Mutations in a nanobody designed against translation initiation factor IF-1

The target was IF-1 from the endosymbiont GvMRE of Glomus versiforme: MMSKKTIFLEEEGKIVKKYNVNSFQVQLTKNNLLVTADIANRLKSKDKRWKKIMEGDKVLVEIPLGDLKGRIIGLLS

The starting binder was a 115-residue nanobody (VHH): EVQLVESGGGLVQAGESLRLSCAASGSIDSFVIAGWYRQPPGKQREGVAAINTADSTGYAESVKGRFAISKANAKNTVYLQMNSLRPEDTAVYYCKVLKGPNSYWGQGTQVTVSS

In silico complex, binder last:
């Protein structure tokens, strides 16, 4: 399915809380703001470490203008 | 709670410019992402442009090179500069922001571009 007609921006962040295997609170590096983000399906396909994401890990988050949640699209640590 | 008030819409001829403003009731430093949607007549609402706290920007393909998003933190305002307007840019334009776990919409401002 084609993506929604919305705009996404990418930001670096750090995992500060794990809600479950798929959902986390991320603190954005530049401004310390907090977002909720789920693991993106494409990350699950590319990086087997996605199940081991824990507090303290550095991640790349895709943040949509339209939704309340971001998507973790990369592991940076 | 965030209130957003859009302004700057109106009726213009094709090829002209408009600048939309989105004035926020609080500091825009707290917005994770801010930007603009538009809803053309009879169509679904679509994203137009976004800006984050690091001043990274993104645009819909249909507006790249013609529209520019910016913000002025001292004025708590997000802007959309719309150049080389076309009839297909006719829409209600909405400001939208994400702050914490919540998103907020403005009420919209009408832009009408005549041929």
């Amino acid at each position: 399915m084609m993506s929604k007609k919305t705009i996404f921006l990418e930001e670096e962040g750090k995992i500060v809380k794990k809600y479950n295997v798929n959902s986390f609170q991320v603190q954005l590096t530049k401004n310390n703001l907090l977002v909720t983000a789920d693991i993106a399906n494409r990350l699950k396909s590319k990086d087997k470490r996605w199940k081991k994401i824990m507090e303290g890990d550095k991640v790349l988050v895709e943040i949509p203008l339209g939704d309340l949640k971001g998507r973790i699209i990369g592991l940076l640590s | 709670e965030v209130q957003l008030v859009e302004s700057g819409g109106g009726l213009v001829q094709a090829g002209e410019s408009l600048r939309l403003s989105c004035a926020a009731s609080g500091s825009i430093d707290s917005f994770v992402i801010a930007g603009w949607y538009r809803q053309p007549p009879g169509k679904q609402r679509e994203g137009v442009a976004a800006i984050n706290t690091a001043d990274s920007t993104g645009y819909a393909e249909s507006v790249k090179g013609r529209f520019a998003i910016s913000k002025a933190n001292a004025k708590n305002t997000v802007y959309l500069q719309m150049n080389s307007l076309r009839p297909e840019d006719t829409a209600v334009y909405y400001c939208k922001v994400l702050k914490g776990p919540n998103s907020y919409w403005g009420q919209g401002t009408q832009v009408t571009v005549s041929s």

The site combined hydrophobic target residues, including I7, L9, L33, V35, I63, L65 and L68, with polar ones such as E11, K30 and N31. The starting binder met it with all three complementarity-determining regions (CDRs) and part of its framework. Nanobody positions are numbered sequentially, without an antibody scheme. All structures, and all judgments of whether binding rose, fell or held, came from computation rather than measurement. Each round mutated the best design so far, the incumbent.

In round 1, after mutation of G to L at position 35 (CDR1) and Y to L at position 59 (CDR2), the binder was predicted to bind far more loosely. G35 had only grazed target L65, and Y59 target I7. The variant could not be placed on the target with confidence. Leucine may have needed room that the glycine site lacked, but the two mutations were not separated.

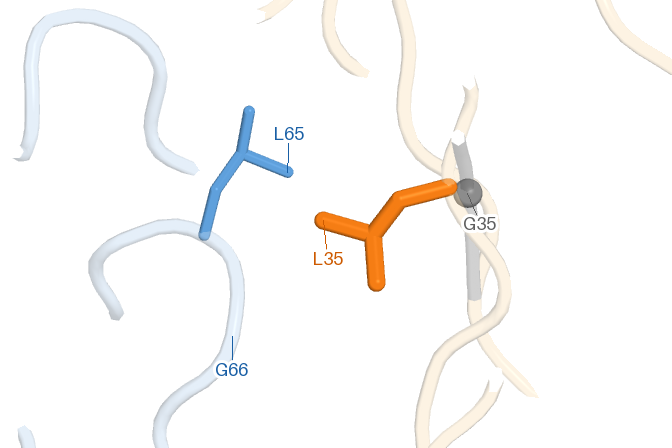
G to L at position 35 near target L65 and G66, with the old side chain gray, the new one orange and target residues blue. Here and below, any dashes link polar atoms that lie close in one sampled model; the discussion ignores those that don't recur across predictions.

In round 2, the variant with G to D at position 58 (CDR2) was a better predicted binder and became the incumbent. Glycine had made only marginal contact with target I7 and L9, whereas aspartate packed against I7 and hydrogen-bonded to the backbone of target F8. A carboxylate can accept a bond from an exposed strand amide, and this anchor apparently outweighed the losses elsewhere: binder I33 left target P64, and binder Y37 and G47 lost their hydrogen bonds to target T6 and K5, respectively.

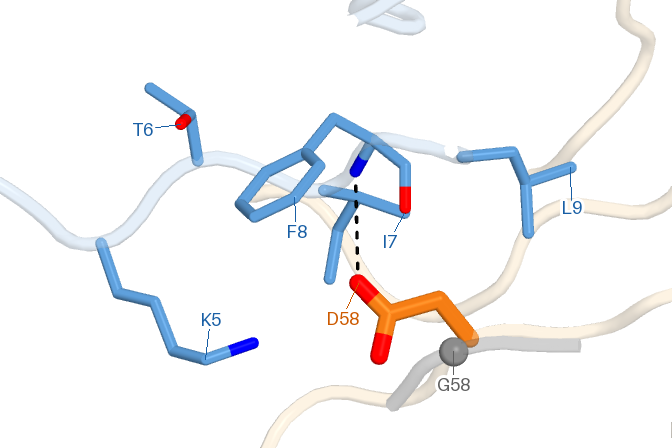
G to D at position 58, with target K5, T6, I7, F8 and L9.

In round 3, the computed effect of F to T at position 31 and A to L at position 34, both in CDR1, was strongly negative. F31 had brushed target L33, and A34 target L65, and no reliable pose emerged for the variant. Such light contacts did not explain the loss, which may have reflected a disturbance of CDR1 itself.

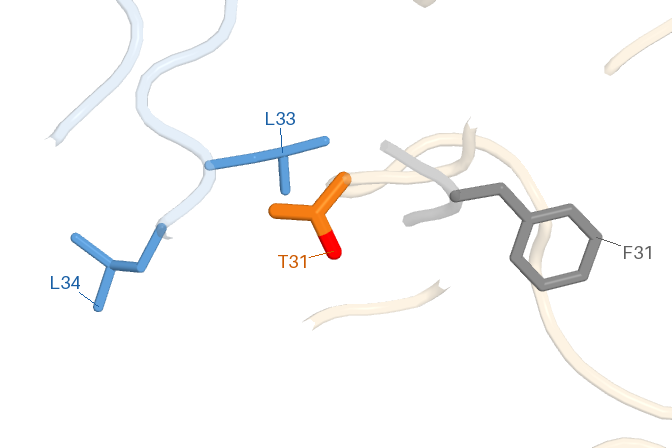
F to T at position 31, with the variant laid onto the earlier pose beside target L33 and L34.

In round 4, after mutation of P to L at position 101 (CDR3), the binder was expected to bind about as before. Proline had grazed target L68, and leucine reached target T36 as well, but just as lightly. The larger side chain seemed to find nothing to settle against, and it was not kept.

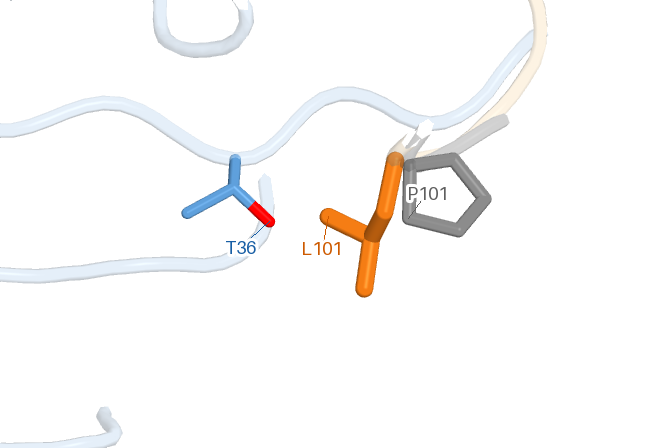
P to L at position 101, with target T36.

In round 5, the variant with I to V at position 33 (CDR1) was a far worse predicted binder than the incumbent. Isoleucine had rested against target L9, I63 and L65, and with valine the placement of the binder became uncertain. Valine is shorter by only one carbon, so the result suggested that this hydrophobic patch needed to be closely filled.

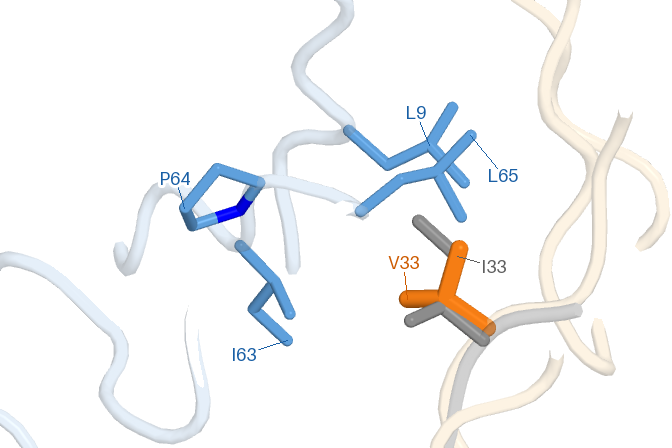
I to V at position 33, with target L9, I63, P64 and L65.

In round 6, the modelled effect of V to M at position 32 (CDR1) and D to L at position 58 was negative. V32 had packed against target L33 and I63, but methionine held no steady contact. L58 could not replace the hydrogen bond to the target F8 backbone and lay against target M1 and M2. The pose shifted, drawing binder I33 away from target I63 and L65 toward E11 and breaking the bond from binder Y37 to the target G66 backbone. Either mutation could have been responsible.

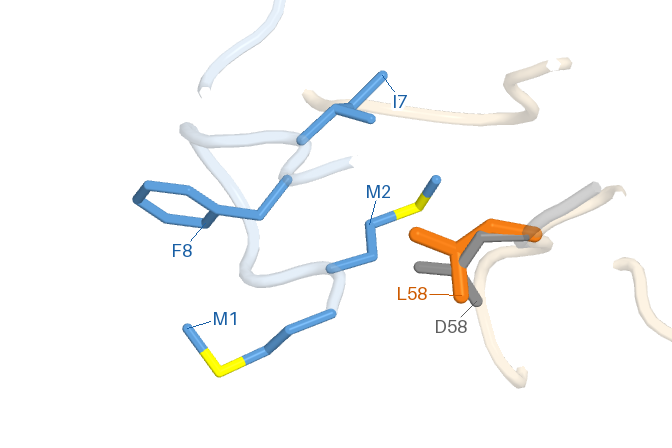
D to L at position 58, with the old binder laid onto the new pose and target M1, M2, I7 and F8 drawn.

In round 7, after mutation of N to G at position 52 (CDR2), the binder was predicted to bind more loosely. Asparagine had packed on target L9 and hydrogen-bonded to target E11, whereas glycine kept only a trace of the L9 contact. Binder T53 switched its hydrogen bond from target N31 to E11, which apparently did not make up for the missing side chain.

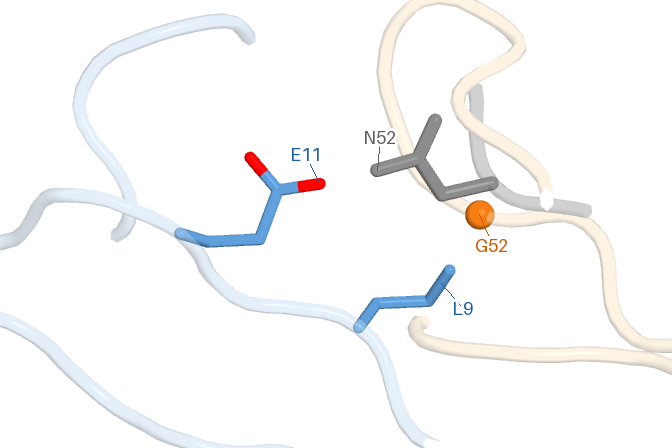
N to G at position 52, with target L9 and E11.

In round 8, the variant with S to A at position 103 (CDR3) was computed to be about as good a binder as the incumbent, which was retained. Both residues merely skimmed target L68, so the serine hydroxyl appeared to contribute little.

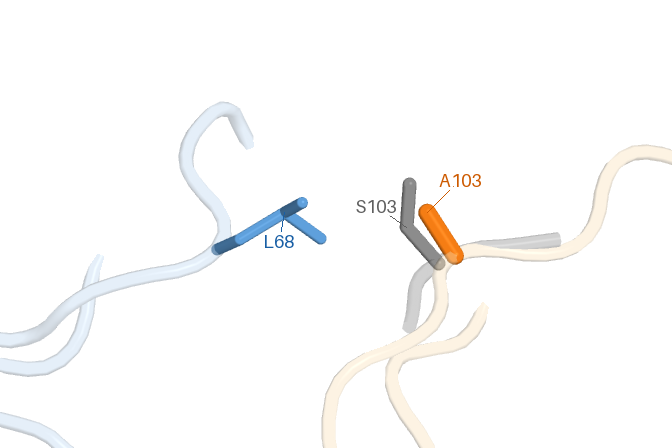
S to A at position 103, with target L68.

In round 9, the predicted effect of D to T at position 29 (CDR1) and Y to F at position 59 was neutral, and neither was kept. Position 29 stayed in faint contact with target L33, and F59 brushed target K4 as well as I7. Neither the charge at 29 nor the hydroxyl at 59 seemed necessary, although offsetting effects could not be excluded.

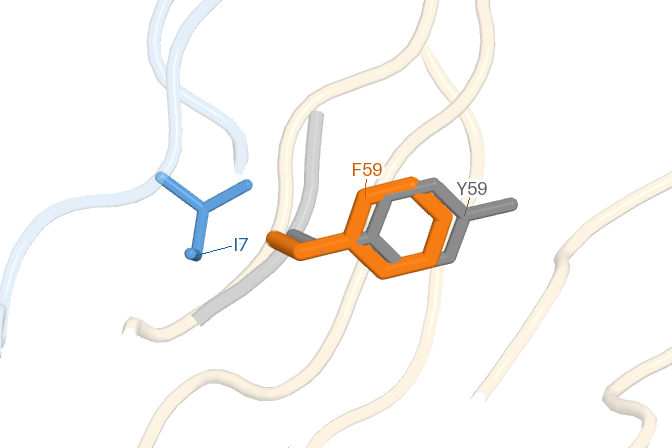
Y to F at position 59, with target I7.

In round 10, after mutation of T to V at position 53 (CDR2) and K to M at position 96 (CDR3), the binder was expected to bind far more loosely. T53 had hydrogen-bonded to target N31, and K96 to the backbone of target L65. Their replacements still packed there, but both bonds disappeared, as did the one from binder Y37 to the target G66 backbone. Similar shape without polar groups was apparently insufficient, though the share of each mutation was unknown.

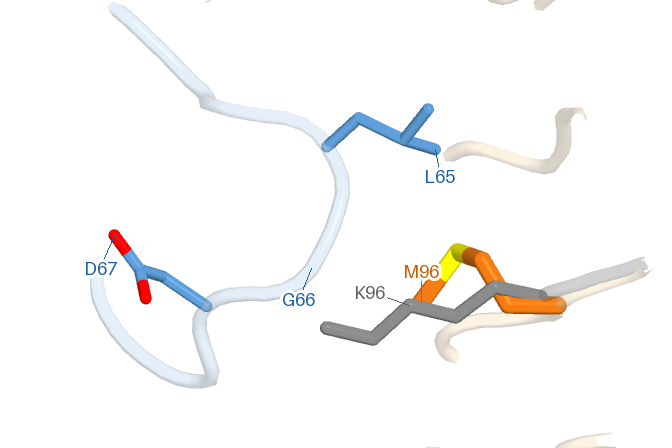
K to M at position 96, with target L65, G66 and D67.

In round 11, the variant with L to I at position 98 and P to L at position 101, both in CDR3, was a better predicted binder and became the incumbent. I98 packed on target L68 as leucine had, and L101 again only grazed target T36 and L68. Elsewhere, binder I33 regained target P64 and binder K96 packed against target L65, while binder V32 left target I63. Since L101 alone had been neutral, the gain probably came from I98 or from the pair, perhaps through closer seating on the target's P64 to L68 segment.

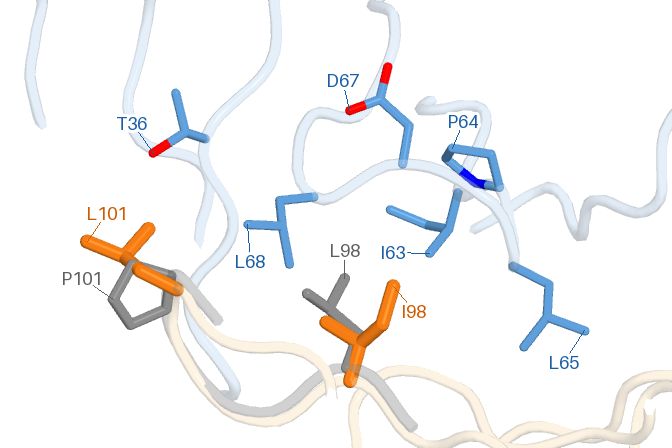
L to I at position 98 and P to L at position 101, with target T36, I63, P64, L65, D67 and L68.

In round 12, the computed effect of F to L at position 31 and G to N at position 35 was strongly negative. The original residues had lain lightly against target L33 and L65, respectively, and the variant yielded no trustworthy pose. As in round 1, a side chain at 35 may have caused crowding, but the loss of F31 was an equally possible cause.

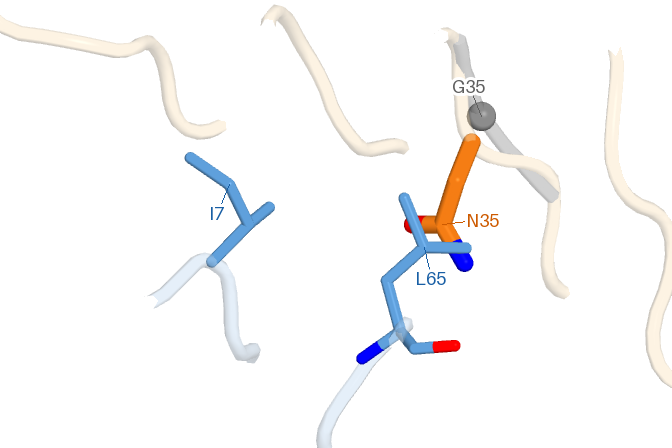
G to N at position 35, with the variant laid onto the earlier pose beside target I7 and L65.

In round 13, after mutation of I to P at position 51 and A to L at position 54, both in CDR2, the binder was predicted to bind far more loosely. I51 had been in marginal contact with target L9, and A54 with target K30, and the variant's position on the target was unresolved. Proline, which lacks a backbone amide hydrogen, may have distorted the strand leading to binder N52 and T53, or leucine may have been too bulky.

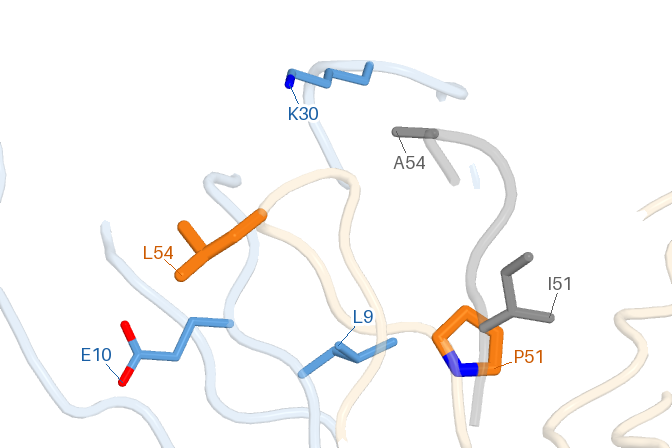
I to P at position 51 and A to L at position 54, with the variant laid onto the earlier pose beside target L9, E10 and K30.

In round 14, the variant with F to N at position 31 and I to P at position 98 was a far worse predicted binder than the incumbent. In a shifted pose, the new asparagine hydrogen-bonded to the target K30 backbone and, through its own backbone, to target N31. P98 reached target L33 and G66 in addition to L68. However, binder V32 lost target L33 and V35, and binder I33 lost target L9. The new contacts seemed a poor exchange for that hydrophobic packing.

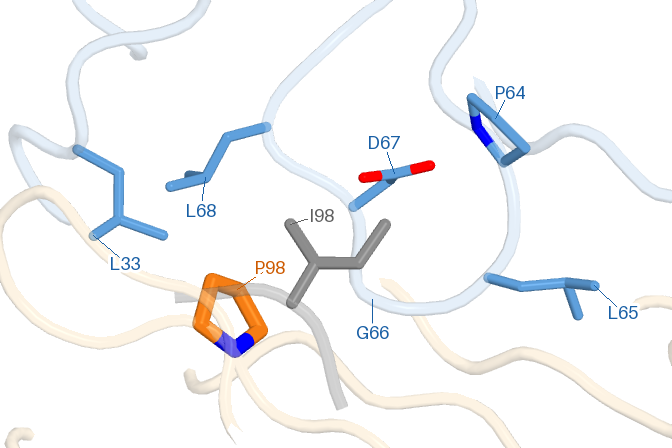
I to P at position 98, with target L33 and P64 through L68.

In round 15, the modelled effect of S to L at position 56 (CDR2) was strongly negative. Serine had only skimmed target L9, yet with leucine no dependable pose was found. Despite the hydrophobic neighbor, this position appeared to need a small or polar residue.

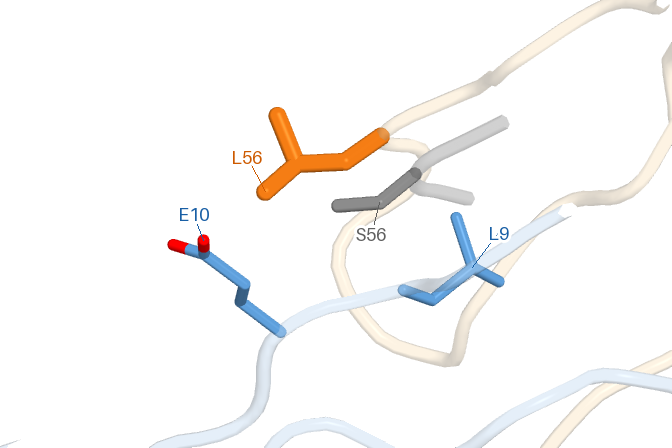
S to L at position 56, with target L9 and E10.

In round 16, after mutation of V to I at position 32 and I to T at position 51, the binder was predicted to bind more tightly, and both were kept. I32 retained packing on target V35 but not L33, and T51 grazed target L9 as isoleucine had. The new contacts arose nearby, where binder A54 packed on target K30 and binder S56 packed on target L9 and hydrogen-bonded to E11. A small adjustment of CDR2 may have explained the gain, but neither mutation was tested alone.

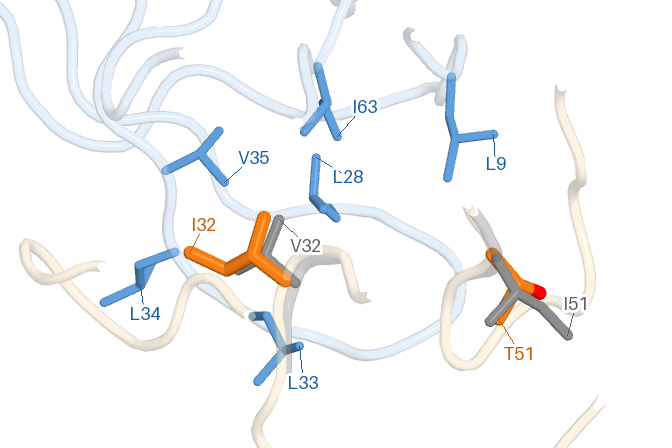
V to I at position 32 and I to T at position 51, with target L9, L28, L33, L34, V35 and I63.

The round 16 design was the best overall, with a confidently modelled interface and far better predicted binding than the start. It carried I32, T51, D58, I98 and L101: EVQLVESGGGLVQAGESLRLSCAASGSIDSFIIAGWYRQPPGKQREGVAATNTADSTDYAESVKGRFAISKANAKNTVYLQMNSLRPEDTAVYYCKVIKGLNSYWGQGTQVTVSS

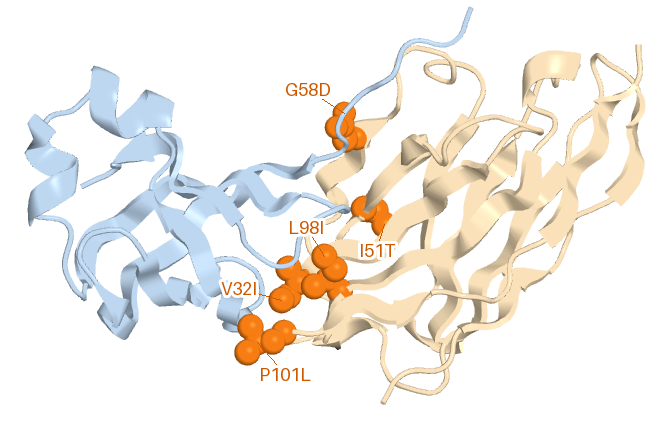
The whole final complex, with the target pale blue, the binder pale orange and side chains that differ from the start as orange spheres.

For this target, the predictions favored a closely fitted hydrophobic center. Binder I33 covered target L9, I63, P64 and L65, flanked by branched side chains at binder positions 32 and 98 against target V35 and L68. Around this center they favored polar anchors: binder N52 and S56 for target E11, binder T53 for target N31, and binder Y37 and K96 for the target backbone at G66 and L65. Binder D58 bonded to the target F8 backbone and, in the final model, also formed a salt bridge with target K5, although binder K64 placed a like charge nearby.

The predictions disfavored shortening binder I33, removing the N52 side chain and placing leucine at 56. With less certainty, because the mutations came in pairs, they also disfavored replacing F31, enlarging G35, A34 or A54, placing methionine at 32 or proline at 51 or 98, and making positions 53, 58 or 96 hydrophobic. Binder positions 29, 101 and 103 tolerated the changes tried, as did 59 when it remained aromatic.